An arginine stands out from a loop of glycines on the RNA-binding protein KhpA, its long, positively charged side chain flanked by residues that have none. KhpA is the target here, and the binder is an antibody Fv.

The target sequence is: MRDLVLWLARELVERKDGVKVEVLERDRSTVLELSVAPDDLGRVIGRGGRTAKALRTVLDAAARREGRRAVLDILD

The starting design is: VH: QVQLQESGPGLVKPSQTLSLTCSFSGFSLSTKGQGVGWIRQPSGKGLEWLAHIHYDDEKNYNPSLKSRLTISKDTSKNQVSLKITSVTAADTAVYFCAHLDDKIGAFAYWGQGTLVTVSS VL: DIQMTQSTSSLSASVGDRVTITCRASQSIGIVLNWYQQKPGKAVKLLIYYGKLLQSGVPSRFSGSGSGTDYTLTISSLQQEDFATYFCQQEKGDVLTFGQGTKLEIK

Predicted complex (target, then binder):
Amino acid sequence: MRDLVLWLARELVERKDGVKVEVLERDRSTVLELSVAPDDLGRVIGRGGRTAKALRTVLDAAARREGRRAVLDILD
Amino acid sequence: QVQLQESGPGLVKPSQTLSLTCSFSGFSLSTKGQGVGWIRQPSGKGLEWLAHIHYDDEKNYNPSLKSRLTISKDTSKNQVSLKITSVTAADTAVYFCAHLDDKIGAFAYWGQGTLVTVSS
Amino acid sequence: DIQMTQSTSSLSASVGDRVTITCRASQSIGIVLNWYQQKPGKAVKLLIYYGKLLQSGVPSRFSGSGSGTDYTLTISSLQQEDFATYFCQQEKGDVLTFGQGTKLEIK
């Protein structure tokens, strides 16, 4: 799950070396904290938030395949 | 410096088509991530988003008005146009165009606005 | 469609006051929540984007916070030039909506 989000985010941004994903384990879910360079935040969010929604949808599918629950949190 | 200026007819009769032009400088719609939107404000009222258009010709319209709205761009002239068909008194407002920047997801710079009155 | 409600239409305050303006969405919105300032005779000015990021050239006394449905704009020490009307704006599902505005007046 972490490597998937890292790979997808790196394809969306200009500054690939600015992409970081931290994993926080919670009671019944995994939280992935995505960070990007400030000038890339709009590329990860997308128009109307559609890119962020697509990332969350892909993460949800990957998490369900592993019998898990995951949340993507996009940090500024 | 980003600058935008609206141009419109001032007065339009009911049932006619209102045509507005936004002329801008300091950015280009040939540049990735750039766009222009239209927002209106009736006297003493709030702001209402109408439509916006992006550099790649993606268009979005306010769903309550979509059947009456057409937005288009002329990238070489740095202009964006909005047409509103079948106008009524409810379309009387100040009309603004604004620079939409995909990086910030917001209307970064606005024109001063142009008043359009719909009257018999 | 998502309704944005600014519960206070007019607010009186004095120079130096801490002022908070609120904006509530009818349902949870994404990260796109912006704040604008409108003064008579001036172009509308973007203050805050993505809920809390400060636009270039905007004084640091302005700040934004909130998530989900509840958002606030705070002016930490009100200046004479801050008397204006303030609008929140969201985008979700390619539809943009504004709050009705909060007019900040001299007390």

All structures and outcomes here come from comparing computed models of the complex, and none is measured. HC and LC mark residues of the binder's heavy and light chains, numbered sequentially along each chain. Each variant is made from, and compared with, the parent sequence, meaning the best design so far.

## LC Y50I

Is LC Y50I a substitution I'd regret ordering? Probably, since predicted binding gets worse. It replaces an aromatic tyrosine in CDR-L2 with a smaller, branched hydrocarbon. Neither the starting design nor this variant is placed reliably on the target, so no particular contact can be blamed.

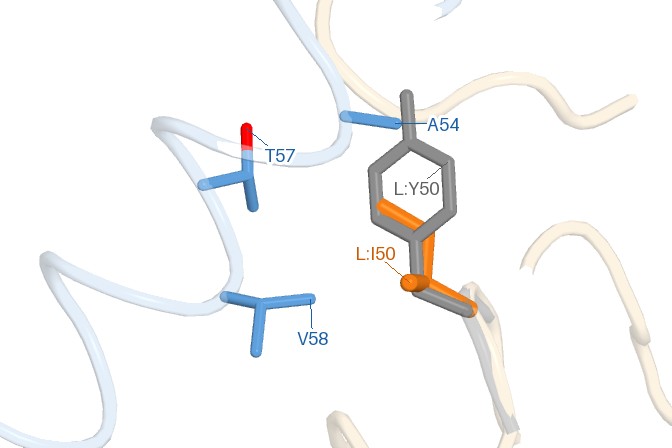
LC Y50I near target A54, T57 and V58, with the parent laid onto the variant's pose, the old side chain gray, the new one orange and target residues blue. Only one of the repeated predictions is pictured each time, with dashes for its possible hydrogen bonds; some don't hold up in repeat predictions, and the text doesn't count them.

## LC Y50W

Does binding survive LC Y50W intact? No, it is predicted to weaken. Tryptophan keeps the position aromatic, but is bulkier and lacks the hydroxyl. The binder's placement remains uncertain, which suggests that a larger ring here is not enough to settle it.

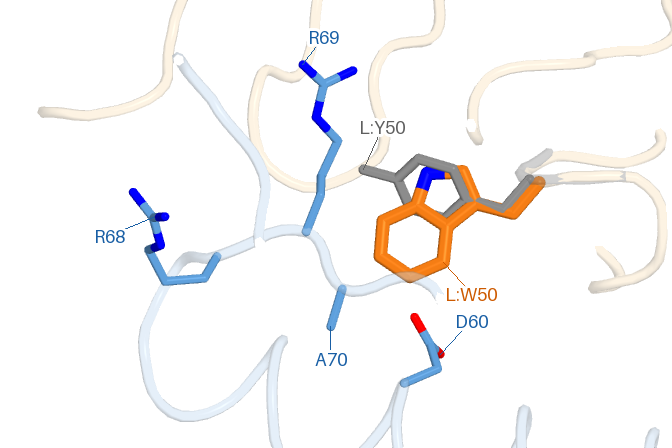
LC Y50W near target D60, R68, R69 and A70, with the parent overlaid on the variant's pose.

## HC E58V

Does HC E58V do anything to binding at all? Yes, it weakens it in the model. Valine removes a negative charge from CDR-H2 and leaves a short, nonpolar side chain. An acid might be useful against an arginine-rich target, but neither structure is dependable enough to show it.

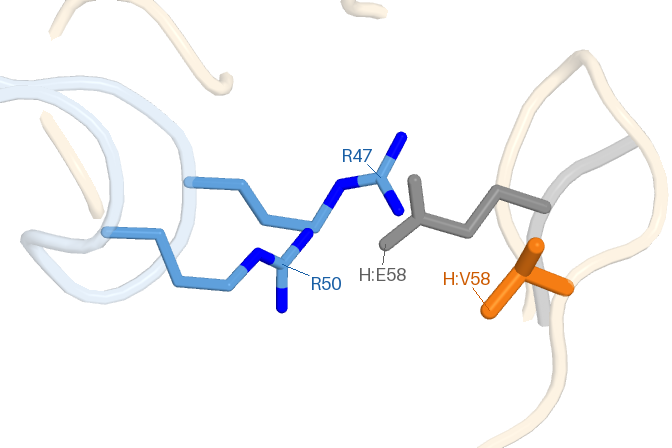
HC E58V with target R47 and R50.

## LC Y50K

Would I regret ordering LC Y50K? Probably, as binding is expected to worsen. Lysine trades the CDR-L2 ring for a flexible chain with a positive tip. The loss of the ring or the added charge could be responsible, and without a settled binding position the two cannot be separated.

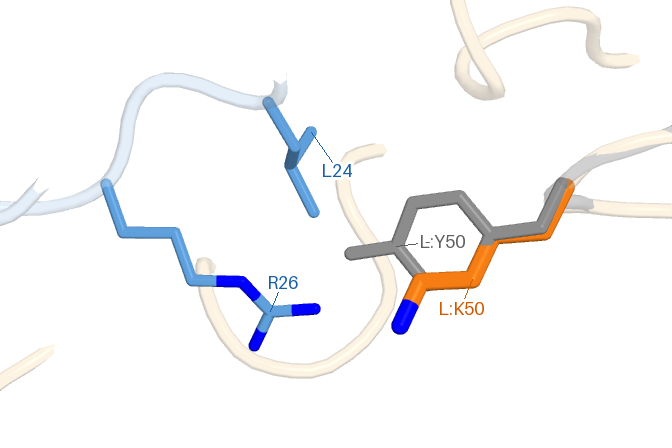
LC Y50K near target L24 and R26, with the parent overlaid on the variant's pose.

## HC E58M

Does binding come through HC E58M intact? No, the prediction is weaker. Methionine roughly preserves the reach and flexibility of the CDR-H2 glutamate but carries no charge. Length alone seems a poor replacement, although the complex is too uncertain to say which contacts are involved.

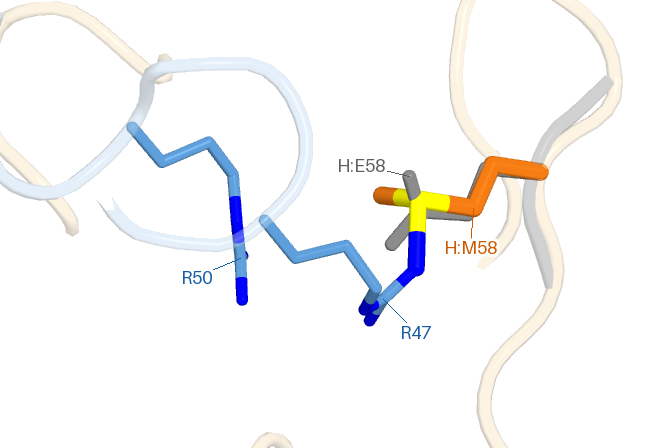
HC E58M near target R47 and R50, with the parent overlaid on the variant's pose.

## HC D102Y

Does HC D102Y have any effect on binding? Yes, computed binding weakens. A small acid in CDR-H3 becomes a large aromatic residue, changing size and charge together. The binder has no well-defined position before or after, so the cause stays open.

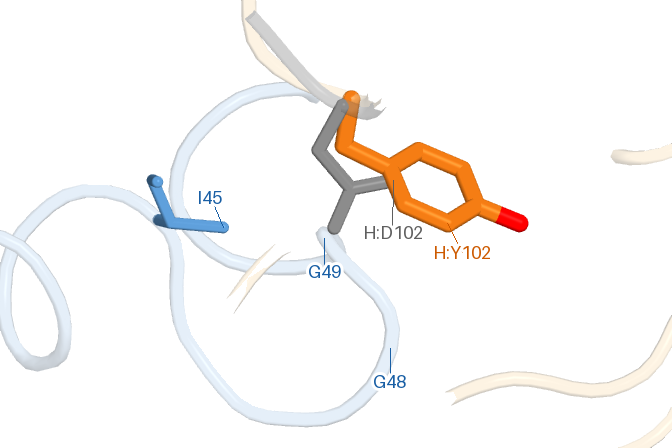
HC D102Y near target I45, G48 and G49, with the parent overlaid on the variant's pose.

## HC E58R

Is HC E58R an order I'd regret? Probably, because modelled binding gets worse. Arginine reverses the charge, and again there is no trustworthy structure to read. Valine, methionine and arginine all remove the carboxylate, which makes its loss a plausible common cause. The starting design remains the parent sequence.

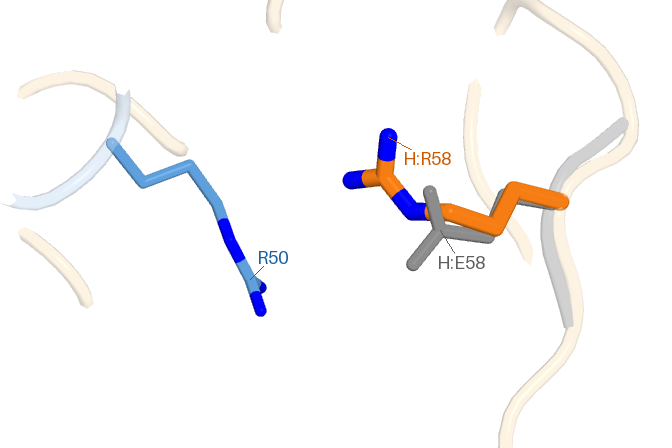
HC E58R near target R50, with the parent overlaid on the variant's pose.

## HC G105N

Does binding survive HC G105N intact? Yes, and it is predicted to improve greatly. With glycine at this CDR-H3 position the binder has no reliable placement, whereas with asparagine it settles on the target's glycine-rich loop. HC N105 hydrogen-bonds to the backbone of target G46 and G48 and rests against target R47.

Glycines leave their backbone accessible, and the amide of asparagine can both donate and accept hydrogen bonds. That match probably anchors the binder. This variant becomes the parent sequence.

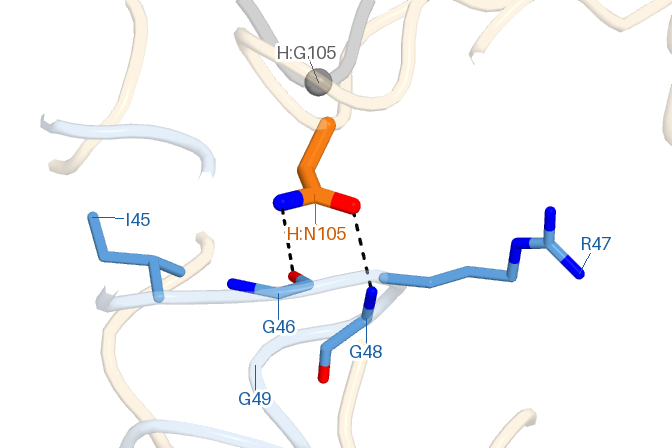
HC G105N with target I45, G46, R47, G48 and G49.

## HC D102T

Does HC D102T do anything to binding at all? Not really, the prediction is about the same. In the parent sequence, HC D102 lies against target R47 and forms a salt bridge with it. Threonine cannot form that bridge and only grazes target G42 and R47. This particular charge pair therefore appears dispensable, and the parent sequence stays as it is.

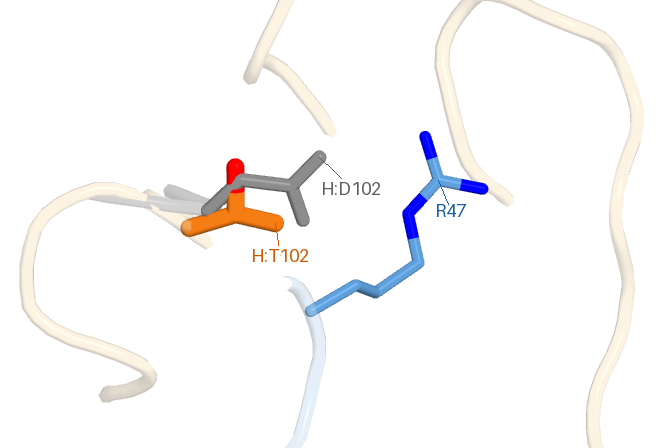
HC D102T with target R47.

## LC E91S

Would I be sorry to have ordered LC E91S? No, it improves predicted binding. The glutamate in CDR-L3 presses against target G48, while the smaller serine only brushes target G48 and G49.

The surrounding interface shifts too. In CDR-L1, LC I31 gains contact with target L41 and D76, and LC V32 moves from target G48 to I45. HC E58 and HC N105 stop packing against target R47. Removing a larger, charged side chain from beside the loop may let the light chain settle onto the hydrophobic helix residues. LC E91S is carried forward with HC G105N.

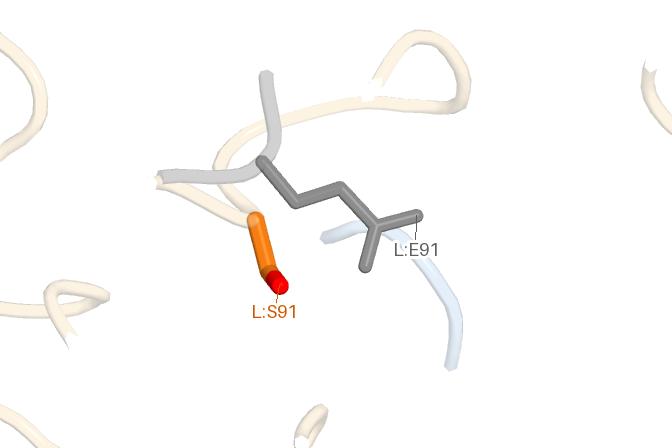
LC E91S with the parent overlaid on the variant's pose and no target residue near enough to draw.

## LC G51A

Does binding stay intact with LC G51A? Yes, and in the model it improves. Glycine and alanine at this CDR-L2 position both make only glancing contact with target D76, but the neighbouring LC K52 gains a salt bridge to that aspartate. Alanine restricts the backbone more than glycine does, so the benefit may be indirect, with a steadier loop presenting the lysine to its partner. LC G51A joins the parent sequence.

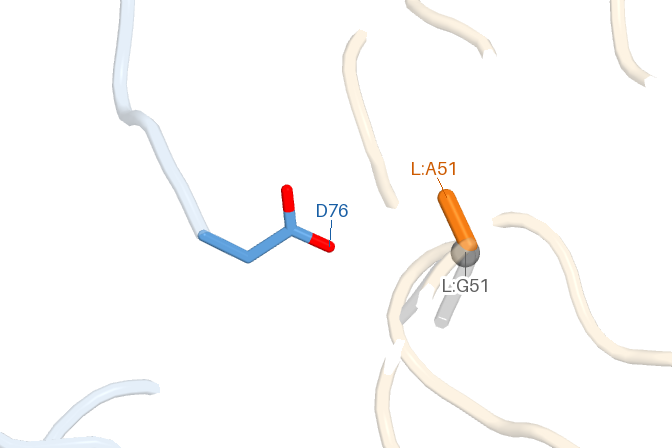
LC G51A with target D76.

## LC Y50R

Does LC Y50R make any difference to binding? Yes, it is predicted to weaken it severely. In the parent sequence, the ring of LC Y50 lies against target L41 and I45. With arginine, the binder no longer has a dependable position on the target. A flexible, charged side chain is probably a poor cover for this hydrophobic patch, and the tyrosine stays.

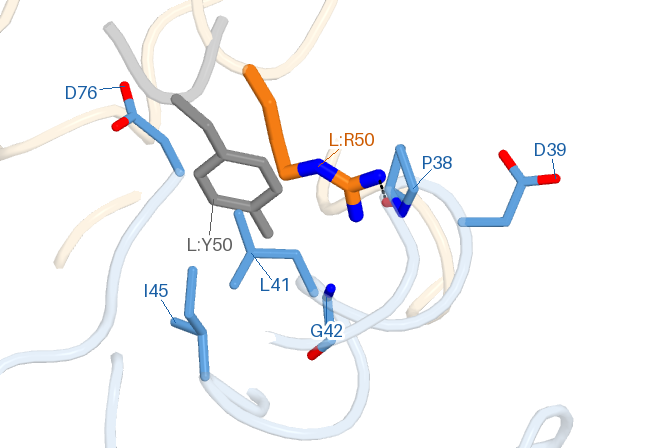
LC Y50R with target P38, D39, L41, G42, I45 and D76.

## HC N105A

Is HC N105A something I'd regret ordering? Very probably, since computed binding gets far worse. Alanine has no amide to bond with the backbone of target G46 and G48, and it keeps no consistent contact with the target. HC H54 also loses its hydrogen bond to target R47.

Both glycine and alanine fare much worse than asparagine here, which points to the amide as the useful feature. It may also hold the target loop in place for neighbouring contacts. The asparagine is retained.

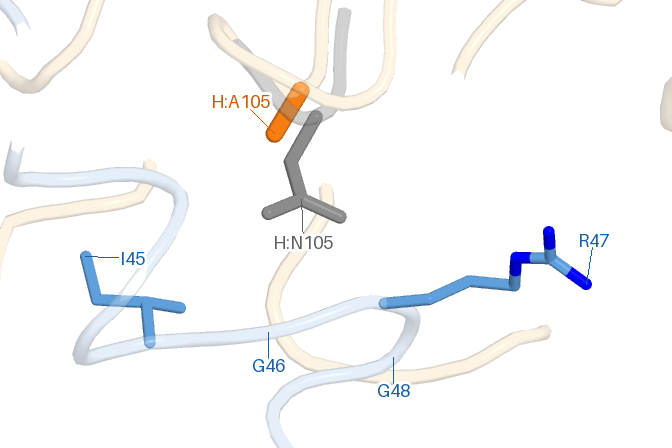
HC N105A with target I45, G46, R47 and G48.

## HC E58S

Does binding survive HC E58S intact? No, it is expected to weaken. HC E58 forms salt bridges with target R47 and R50, whereas the short, neutral serine scarcely reaches R47. Polarity without charge seems insufficient, in keeping with the results for valine, methionine and arginine. The parent sequence keeps its glutamate.

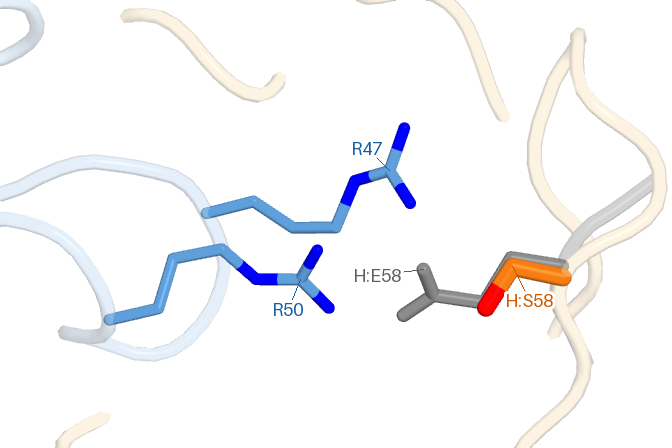
HC E58S with target R47 and R50.

## LC Y50H

Does LC Y50H do anything to binding? Yes, modelled binding becomes far weaker. Histidine still sits against target L41 and I45, as tyrosine does, while HC N105 loses its hydrogen bond to the backbone of target G48.

These contacts do not readily explain so large a drop. A smaller, more polar ring may cover the patch less well, and the results for isoleucine, tryptophan, lysine and arginine also suggest a preference for tyrosine's particular shape and chemistry. The substitution is not kept.

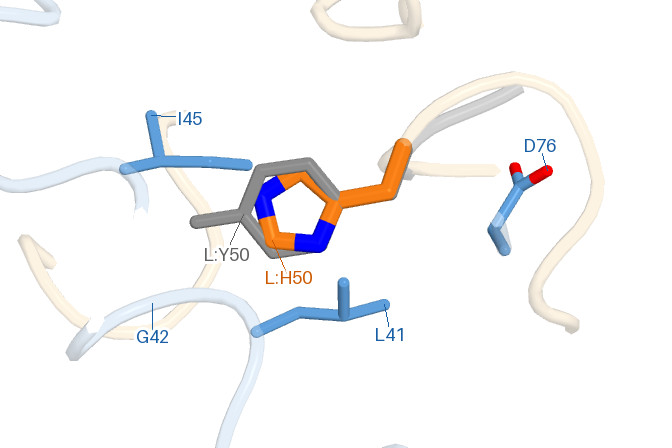
LC Y50H with target L41, G42, I45 and D76.

## LC G93D

Would I regret ordering LC G93D? Not really, as predicted binding is essentially unchanged. Like the glycine it replaces in CDR-L3, aspartate only skims target G48. It gains no salt bridge, suggesting that extra negative charge is of little use without a partner in reach. The parent sequence is unchanged.

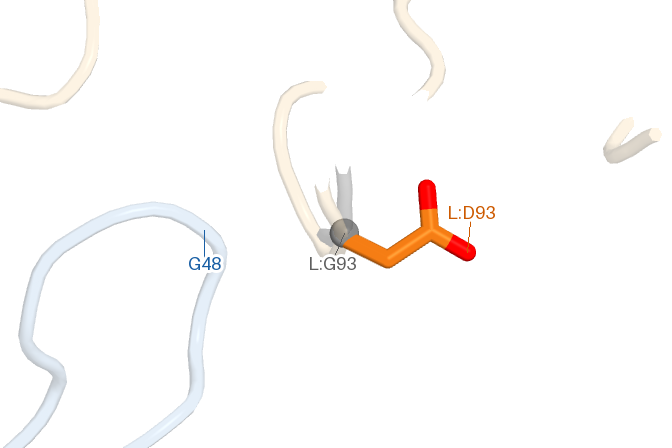
LC G93D with target G48.

## HC E58D

Does binding come through HC E58D intact? Yes, it is predicted to stay about the same. Aspartate is one methylene shorter than glutamate but keeps the salt bridges to target R47 and R50. It is the only replacement tried here that preserves the charge and the only one tolerated, so charge appears to matter more than exact length. With no clear gain, the glutamate stays.

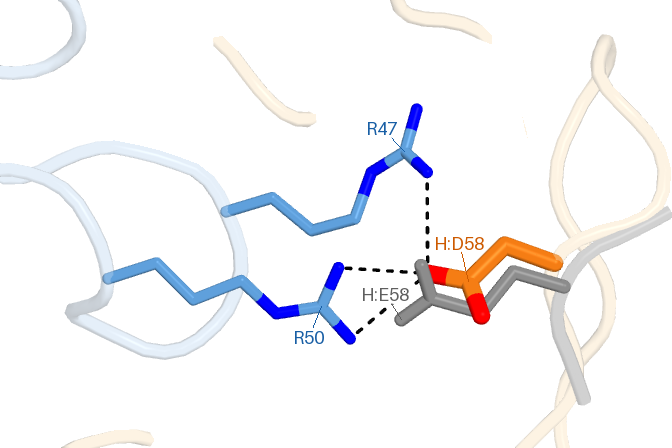
HC E58D with target R47 and R50.

## HC D102E

Does HC D102E change binding at all? Not really, it is neutral in the model. Glutamate keeps both the packing and the salt bridge with target R47. HC N105 loses its hydrogen bond to target G48 without evident cost, so that same loss is unlikely to explain the LC Y50H result by itself. HC D102E is not carried forward.

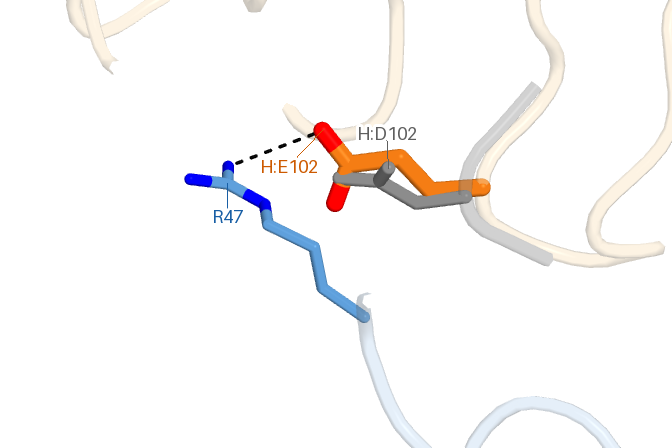
HC D102E with target R47.

## What KhpA wants from a binder

The best design of the series carries HC G105N, LC E91S and LC G51A. Its predicted binding is far better than that of the starting design, and its interface is modelled with confidence.

Its sequence is: VH: QVQLQESGPGLVKPSQTLSLTCSFSGFSLSTKGQGVGWIRQPSGKGLEWLAHIHYDDEKNYNPSLKSRLTISKDTSKNQVSLKITSVTAADTAVYFCAHLDDKINAFAYWGQGTLVTVSS VL: DIQMTQSTSSLSASVGDRVTITCRASQSIGIVLNWYQQKPGKAVKLLIYYAKLLQSGVPSRFSGSGSGTDYTLTISSLQQEDFATYFCQQSKGDVLTFGQGTKLEIK

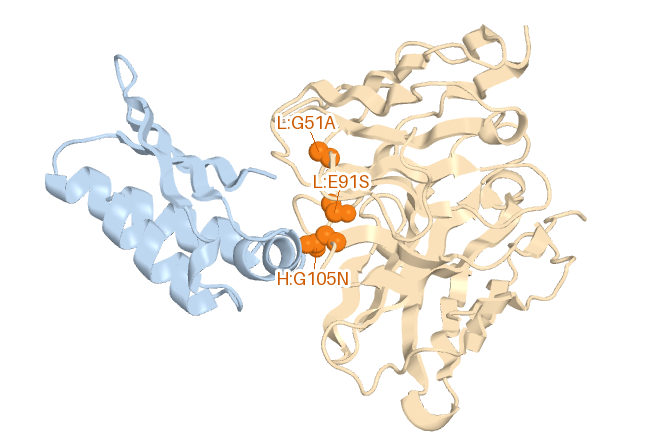
The whole final complex, with the target pale blue, the binder pale orange and the side chains that differ from the start as orange spheres.

At the target's glycine-rich loop, the predictions favor asparagine at HC 105, whose amide bonds to the backbone of target G46 and G48. Nearby, at LC 91, they prefer a small serine to glutamate.

For target R47 and R50, they favor an acid at HC 58, either glutamate or aspartate. HC H54, HC D56 and HC D102 also engage target R47, and LC D94 pairs with target R50. Of these supporting positions only HC 102 is varied, and it accepts glutamate or threonine, while tyrosine fares worse in the starting design.

Over target L41 and I45, the predictions favor tyrosine at LC 50, with LC I31 and LC V32 adding hydrophobic contact. Alanine is preferred to glycine at LC 51, apparently because it helps LC K52 pair with target D76.

The changes to avoid, by these predictions, are removing the amide at HC 105, neutralizing or reversing the charge at HC 58, and replacing the tyrosine at LC 50, even with the rings of histidine or tryptophan.